Editing an antibody against a clostridial Immunity protein 30 domain

A tryptophan on a helix, next to an aspartate, is the landmark of this site on the target, an Immunity protein 30 domain-containing protein from Clostridia. The binder is an antibody Fv whose VH and VL chains both rest against that tryptophan. Every structure here is computed rather than measured, and each effect on binding reflects how a prediction model rates the interface.

Target sequence: MVKPISYISYGENEKKIIKAGIVEIRKVLMGNDKNKKRSLLFALDWFMDPYFKQDISDIHNELVELLQTVVISSTDDDVSEDALQLLCDYEWPPFEILEKNINRVSQRLKPDVLYAVNMDKEI

Starting design: VH: QVQLVQSGAEVKKPGSSVKVSCKASGYPLTSPSISWVRQAPGQGLEWIGGINAFRDIINYNAKFQGRVTITVDKSTTTAYMELSSLRSEDTAVYFCARNGKLSSPGLMPVWGQGTTVTVSS VL: DIQMTQSPSSLSASVGDRVTITCKASQSIDNFLAWYQQKPGKAPKFLIYALGFRGSGVPDRFSGSGSGTDFTLTISSLQPEDFATYFCQQLFSYPFTFGQGTKLEIK

Structure prediction before any mutation:
Amino acid sequence: MVKPISYISYGENEKKIIKAGIVEIRKVLMGNDKNKKRSLLFALDWFMDPYFKQDISDIHNELVELLQTVVISSTDDDVSEDALQLLCDYEWPPFEILEKNINRVSQRLKPDVLYAVNMDKEI
Amino acid sequence: QVQLVQSGAEVKKPGSSVKVSCKASGYPLTSPSISWVRQAPGQGLEWIGGINAFRDIINYNAKFQGRVTITVDKSTTTAYMELSSLRSEDTAVYFCARNGKLSSPGLMPVWGQGTTVTVSS
Amino acid sequence: DIQMTQSPSSLSASVGDRVTITCKASQSIDNFLAWYQQKPGKAPKFLIYALGFRGSGVPDRFSGSGSGTDFTLTISSLQPEDFATYFCQQLFSYPFTFGQGTKLEIK
């Protein structure tokens, strides 16, 4: 049986939140709704990918810090893993928040976080 | 600018295998995820499978499951697609493409040049 | 598997014409559809994804519309370089199937 891989719906609502800026993004990602968080992270993929040339320079530094905070603070490994994938796909160390808080990361994700904070070595 | 450069054309006999490479270069890629597509002469595009290198997840089109193996060497940023038990119907141009990662794993914004595989009848 | 059906299979048009190509999905794919252009002997080129994300250097004369099962690619004023084969692709679920293509030829 083939299961849909794109089950997380996202669209114009998520684009509005991202264009509204870092305050609105933080409200969603630090909130309590798993599906809203994942939808916003899926939309952020398009904004962070350089191929699509979305100008996020005004929020970029704060977004990278926020995504690290999501990795270490979310109680949902799917949300943490989505945020970590965005960092690994589009950003480069140092990831200071991850480094300082590695012990807060779930056992399942800890190897992936260790990879992320060290990927500037021997790449 | 991201580029995907594929290995050269192959002529194969029925029953053999072919392994096509796809090297990513240019703009920094830290977690290369690659899809493979083929196009038989005069026909449309057929999605073979794809790999998310970050999550180590591989998805195959069930039509090819059991005959195809997709791998990535992260240290060389090179993806591979191996197709076994070749038949004349496998004659096609094989493309690799950078796929979308988190949100759109099947989207292909950047394509390799294609590798022609000819299976003699 | 989700079947993607394009219409027409081929189309003759003149420079300056407005051209529409449709793509129908066998089930709802929400807005997860992409369009590609392919010229003979070349790899496909990404044109447009739903939600307004465009391929690099894709001119404004290309636009996409639709959701659910029915999607349309429009070229508002056909240029000589637009004669090619066009494919849609659903991105909703594996396998990420393509439509059979629409060949756009000079009249």
């Amino acid at each position: 049986m083939v299961k849909p891989i794109s089950y997380i719906s996202y669209g114009e609502n998520e684009k509005k939140i991202i264009k509204a800026g870092i305050v609105e993004i933080r409200k969603v990602l630090m909130g309590n709704d798993k599906n809203k968080k994942r939808s916003l992270l899926f939309a952020l993929d398009w904004f962070m990918d350089p191929y699509f040339k979305q100008d996020i320079s005004d929020i970029h530094n704060e977004l990278v810090e926020l995504l690290q905070t999501v990795v270490i603070s979310s109680t949902d490994d799917d949300v943490s893993e989505d945020a970590l994938q965005l960092l690994c796909d589009y950003e480069w160390p140092p990831f200071e928040i991850l480094e300082k808080n590695i012990n807060r990361v779930s056992q399942r994700l800890k190897p992936d976080v260790l990879y992320a904070v060290n990927m500037d070595k021997e790449i | 600018q991201v580029q995907l450069v594929q290995s050269g054309a192959e002529v194969k006999k029925p029953g053999s295998s072919v392994k096509v490479s796809c090297k990513a270069s240019g703009y920094p890629l830290t977690s290369p995820s690659i899809s493979w597509v083929r196009q038989a002469p005069g026909q449309g595009l057929e999605w073979i499978g794809g790999i998310n290198a970050f999550r180590d997840i591989i998805n195959y089109n069930a039509k090819f499951q059991g005959r195809v193996t997709i791998t990535v060497d992260k240290s060389t940023t090179t993806a591979y697609m191996e197709l076994s038990s070749l038949r004349s119907e496998d004659t096609a141009v094989y493309f690799c493409a950078r796929n979308g990662k988190l949100s759109s794993p099947g989207l292909m914004p950047v394509w390799g040049q294609g590798t022609t595989v000819t299976v003699s009848s | 598997d989700i079947q993607m059906t394009q219409s027409p299979s081929s189309l003759s048009a003149s420079v300056g014409d407005r051209v529409t190509i449709t793509c129908k999905a066998s089930q709802s794919i929400d807005n997860f559809l992409a369009w590609y252009q392919q010229k003979p002997g070349k790899a496909p080129k990404f044109l447009i994804y739903a939600l307004g994300f465009r391929g690099s250097g894709v001119p404004d004369r290309f636009s996409g519309s639709g959701s659910g099962t029915d999607f349309t690619l429009t070229i508002s004023s056909l240029q000589p370089e637009d004669f090619a084969t066009y494919f849609c692709q659903q991105l909703f679920s594996y396998p990420f199937t393509f439509g059979q293509g629409t060949k756009l030829e000079i009249k």

Numbering runs sequentially along each chain, without an antibody scheme. Binder residues carry a VH or VL label.

1. Q: VH Ser103, in CDR-H3, nestles against target Tyr10, Phe42 and Asp45 and hydrogen-bonds to Asp45 and Trp46. What does p.Ser103Thr do? A: The mutant is inferior to the starting design by the score. Threonine keeps the same neighbours but loses the bond to target Trp46 and its own backbone bond to Asp45. The extra methyl group probably disturbs a closely fitted polar arrangement.

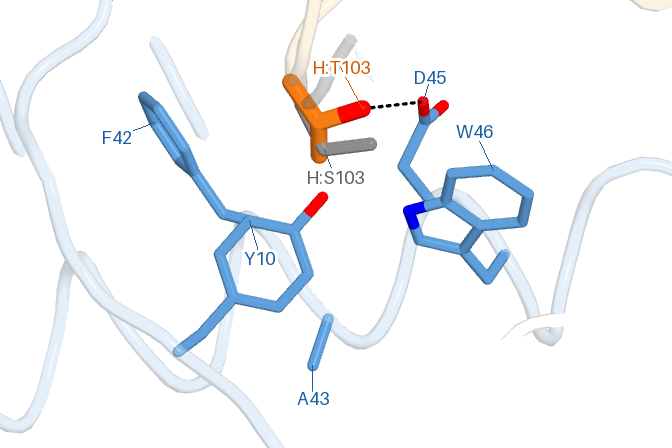
VH p.Ser103Thr, with the old side chain gray, the new one orange, and target Tyr10, Phe42, Asp45 and Trp46 blue. Here and below, any dashes link polar atoms that lie close in one sampled model; some don't hold up in repeat predictions, and the text doesn't count them.

2. Q: VH Tyr27, in CDR-H1, touches target Pro50, while VH Leu102, in CDR-H3, sits among target Leu41, Phe42, Asp45, Asp82, Gln85 and Leu86. How do p.Tyr27Met and p.Leu102Arg fare together? A: The pair is predicted to be harmless but no improvement, so the starting design stays. Methionine finds no lasting partner, and arginine trades most of leucine's packing for a salt bridge to target Asp82, still touching Phe42. The charge pairing may offset the losses, though neither edit is tested alone.

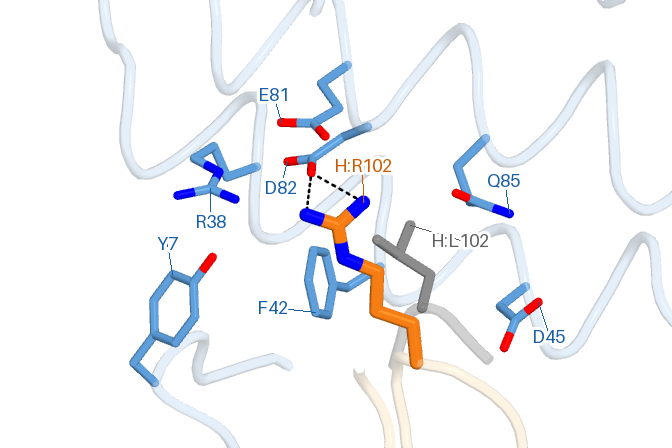
VH p.Leu102Arg with target Phe42, Asp45, Asp82 and Gln85.

3. Q: VH Ser31, in CDR-H1, only grazes target Asp89. What comes of p.Ser31Arg? A: The mutant is about level by the score and is not kept. Arginine lies against target Tyr115 and hydrogen-bonds to it, perhaps gaining only enough to pay for restraining a long, flexible side chain.

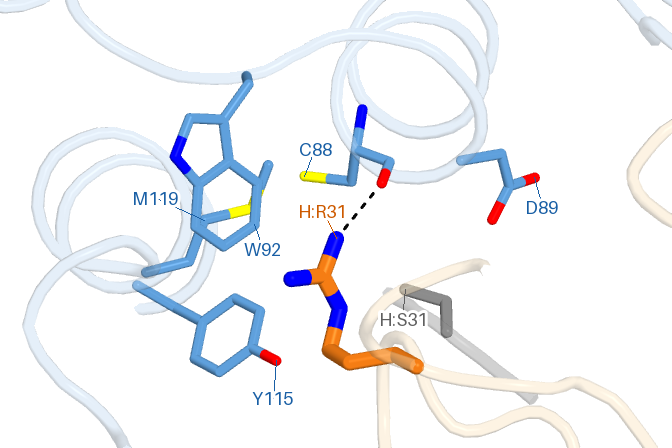
VH p.Ser31Arg with target Asp89, Trp92 and Tyr115.

4. Q: VH Thr30, in CDR-H1, bonds to the backbone of target Cys88 and touches Trp92, while VH Gly100, in CDR-H3, has no consistent partner. What happens with p.Thr30Arg plus p.Gly100Arg? A: This mutant is superior by the score and becomes the best design so far. VH Arg100 forms salt bridges with target Asp45 and Asp49, bonds to the Asp45 backbone, and lies along Trp46 and Phe52. VH Arg30 merely brushes target Met119. Arginine suits an acidic patch bordered by rings, so position 100 is a plausible source of the gain, but the paired edits leave that unproven.

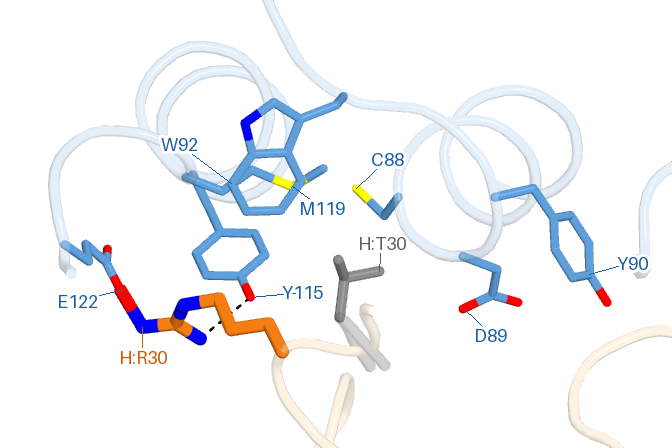
VH p.Thr30Arg with target Cys88, Trp92 and Met119.

5. Q: VH Phe54, in CDR-H2, covers target Gln85, Cys88 and Tyr115. VL Phe92, in CDR-L3, meets target Lys3 and Pro4 and shares a backbone hydrogen bond with Ile5. What follows from VH p.Phe54Ser with VL p.Phe92Val? A: The combination is predicted to be harmful. Serine makes only glancing contacts, while valine keeps the backbone bond and leans on target Tyr7 instead. Lost aromatic surface at either position, or both, is the likely cost.

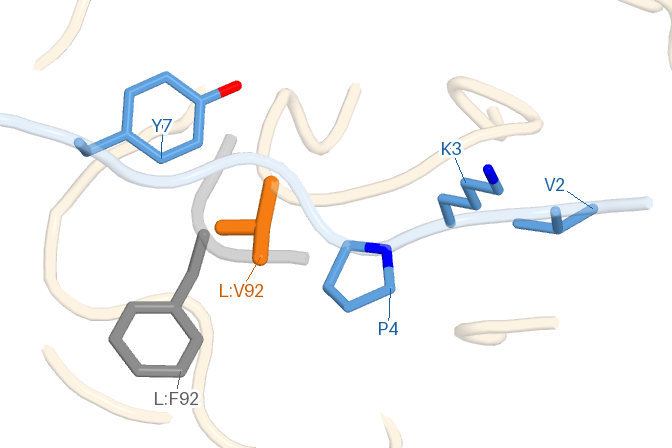
VL p.Phe92Val with target Val2, Lys3, Pro4 and Tyr7.

6. Q: VH Arg98, at the base of CDR-H3, forms a salt bridge with target Asp49. How does p.Arg98Phe compare? A: By the score, it is inferior to the best design so far. The ring makes no stable target contact, and new interactions from VH Arg55 apparently cannot make up for the missing bridge.

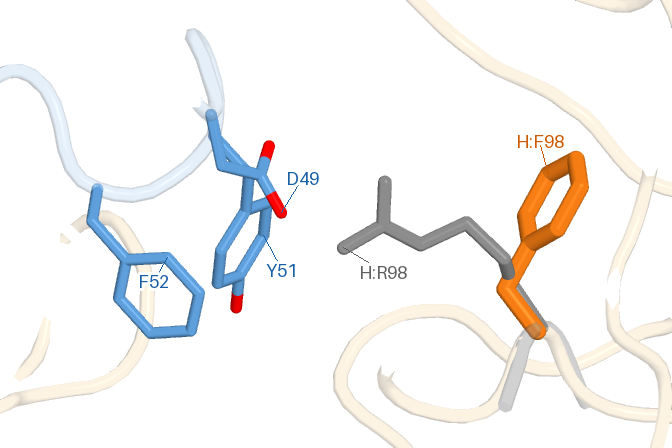
VH p.Arg98Phe with target Asp49, Tyr51 and Phe52.

7. Q: VH Lys101, in CDR-H3, lies against target Asp89 in a salt bridge. What is the effect of p.Lys101Ser? A: The edit is predicted to be helpful and is carried forward. Serine settles against target Gln85, VH Ser31 gains a hydrogen bond to target Tyr115, and VH Ser104 meets target Trp46, although some backbone bonds elsewhere disappear. A smaller residue may let the loop seat more comfortably, outweighing the salt bridge.

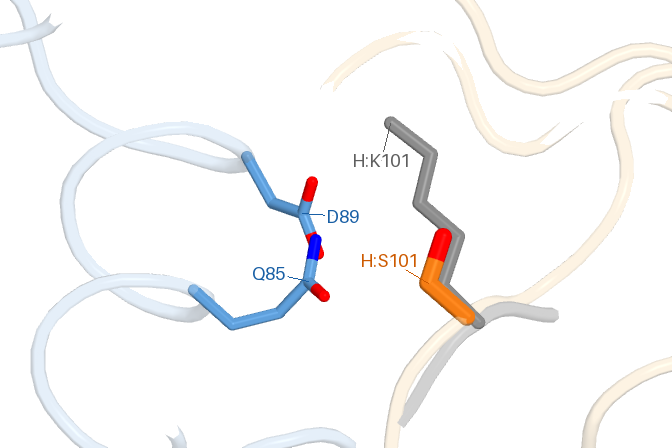
VH p.Lys101Ser with target Gln85 and Asp89.

8. Q: VH Pro109, in CDR-H3, rests on target Tyr51, and VL Phe96, in CDR-L3, on target Ile5. What do VH p.Pro109Asp and VL p.Phe96Ala do together? A: The mutant is far inferior by the score. The binder shifts on the target, aspartate sits near the similarly charged target Asp49, and alanine loses hold of Ile5. Repulsion and lost nonpolar packing could both contribute.

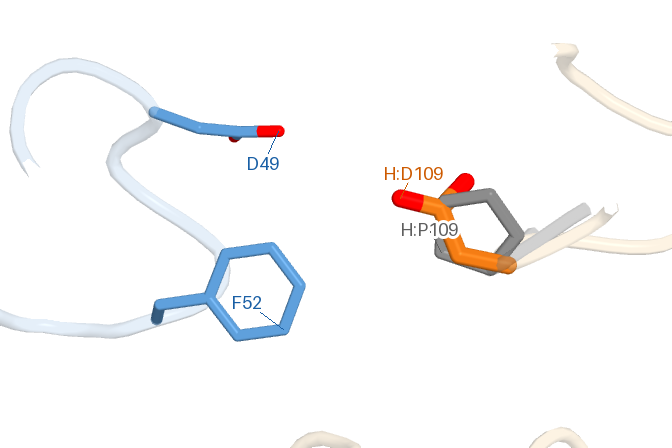
VH p.Pro109Asp with target Asp49 and Phe52, the old binder overlaid on the new pose.

9. Q: In CDR-H3, VH Arg100 now engages target Asp45, Trp46, Asp49, Phe52 and Tyr90, and VH Leu107 touches target Trp46. What about p.Arg100Glu with p.Leu107Ile? A: The pair is predicted to be very harmful. The binder can no longer be placed reliably, so new contacts cannot be read. A negative charge facing the target's aspartates is the likely problem, although the branched isoleucine may share responsibility.

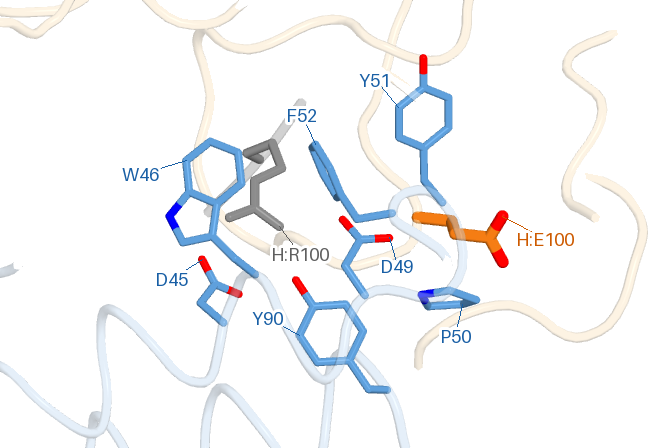
VH p.Arg100Glu overlaid on the earlier design's pose, with target Asp45, Trp46, Asp49 and Phe52.

10. Q: VH Pro109 still rests on target Tyr51 in the best design so far. What does p.Pro109Asp do alone? A: It is far inferior by the score, and no dependable binding arrangement emerges. This edit therefore suffices for a large loss even with VL Phe96 intact. Aspartate probably repels target Asp49 while removing proline's packing and its restraint on the loop.

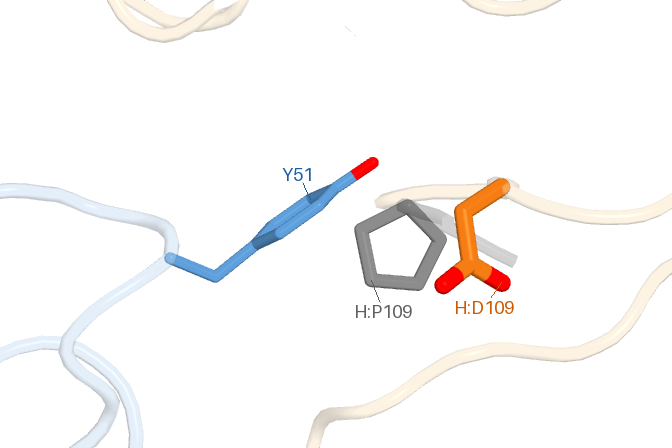
VH p.Pro109Asp with target Tyr51.

11. Q: VH Leu102 occupies a pocket lined by target Phe42, Asp45, Asp82, Gln85 and Leu86. How does p.Leu102Tyr fare? A: The edit is predicted to be harmful. Tyrosine keeps those neighbours, reaches target Leu41 and hydrogen-bonds to Asp82. However, VH Arg100 loses its bond to the target Asp45 backbone, and VH Ser104 leaves target Trp46. The rigid ring may displace the loop in a way that leucine or a flexible arginine need not.

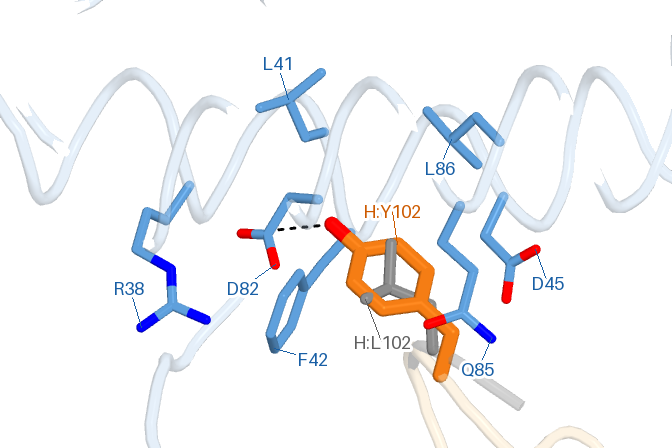
VH p.Leu102Tyr with target Leu41, Phe42, Asp82 and Leu86.

12. Q: VH Arg98 remains paired with target Asp49. What results from p.Arg98Trp? A: The score rates this mutant far inferior. Tryptophan finds no lasting partner, and hydrogen bonds from VH Ser31 to target Tyr115 and from VH Arg100 to the target Asp45 backbone vanish. As with phenylalanine, losing the charge probably matters, and greater bulk may add strain.

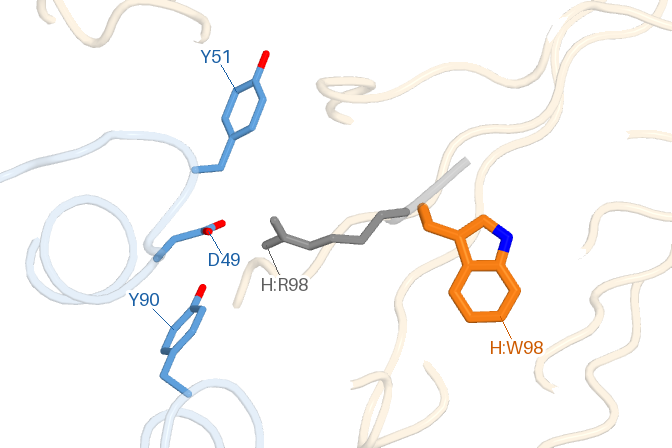
VH p.Arg98Trp with target Asp49, Tyr51 and Tyr90.

13. Q: VL Ser93, in CDR-L3, skims target Val2, Lys3 and Ile5. What does p.Ser93Arg change? A: The mutant is superior by the score and becomes the best design so far. Arginine only grazes target Ile5, so its own contacts do not explain the result. The benefit may be indirect: VH Arg55 moves from target Glu81 to Asp112 for its packing, VH Ile57 meets target Val2, and the VL Phe92 backbone bonds to target Tyr7.

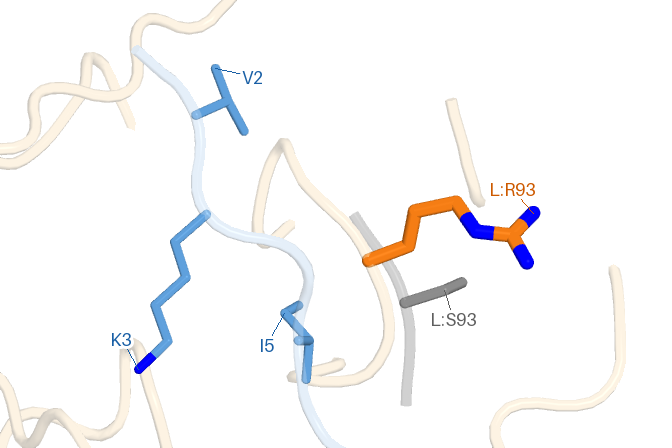
VL p.Ser93Arg with target Val2, Lys3 and Ile5.

14. Q: VH Leu29, in CDR-H1, lightly touches target Asp89. What happens with p.Leu29Ser? A: It is predicted to be harmful. Serine bonds to the backbone of target Cys88 and presses against Asp89, but CDR-H2 loses packing with target Asp112 and Val2. A nonpolar residue here commonly anchors CDR-H1, so removing it may unsettle the neighbouring loops.

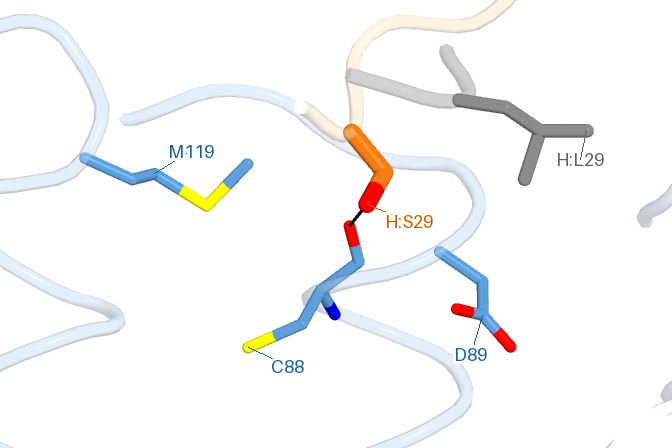
VH p.Leu29Ser with target Cys88, Asp89 and Met119, the old binder overlaid on the new pose.

15. Q: VH Ile58, in CDR-H2, makes faint contact with target Val2. How does p.Ile58Ala compare? A: This mutant is inferior by the score. Alanine has no regular target contact. Despite gains elsewhere, VH Arg55, VH Ile57 and VH Leu102 lose packing with target Asp112, Val2 and Gln85, respectively. Isoleucine may serve mainly to support its loop.

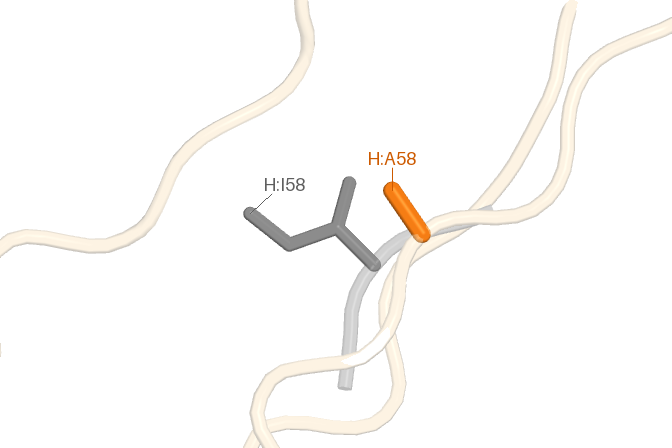
VH p.Ile58Ala, with no target residue near enough to draw.

The best design overall is mutant 13, far superior to the start by the score and with a confidently predicted interface. It carries VH p.Thr30Arg, p.Gly100Arg and p.Lys101Ser, together with VL p.Ser93Arg.

Final design: VH: QVQLVQSGAEVKKPGSSVKVSCKASGYPLRSPSISWVRQAPGQGLEWIGGINAFRDIINYNAKFQGRVTITVDKSTTTAYMELSSLRSEDTAVYFCARNRSLSSPGLMPVWGQGTTVTVSS VL: DIQMTQSPSSLSASVGDRVTITCKASQSIDNFLAWYQQKPGKAPKFLIYALGFRGSGVPDRFSGSGSGTDFTLTISSLQPEDFATYFCQQLFRYPFTFGQGTKLEIK

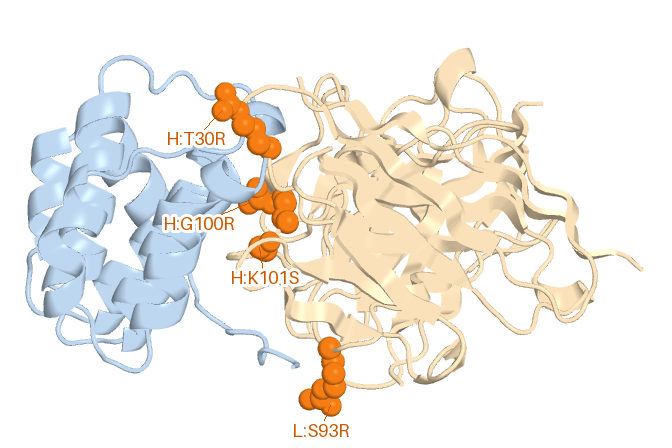
The whole final complex, with the target pale blue, the binder pale orange and the side chains that differ from the start as orange spheres.

Against this target, the predictions favor an interface carried by CDR-H3, with arginines at VH 98 and 100 facing the acidic patch of target Asp45 and Asp49. They prefer small serines at VH 101 and 103, leucine in the pocket at VH 102, and proline at VH 109 against target Tyr51. Around that core, they favor keeping the aromatic pair VH Phe54 and VL Phe92, tested only together, and the nonpolar VH Leu29 and VH Ile58, which probably shape their loops. Arginine is also preferred at VL 93, for unclear reasons.

The predictions argue against acidic side chains near target Asp45 and Asp49, aromatic rings at VH 98, tyrosine at VH 102 and threonine at VH 103. An added hydrogen bond or salt bridge does not by itself improve predicted binding, which seems to depend as much on how the surrounding loops stay seated.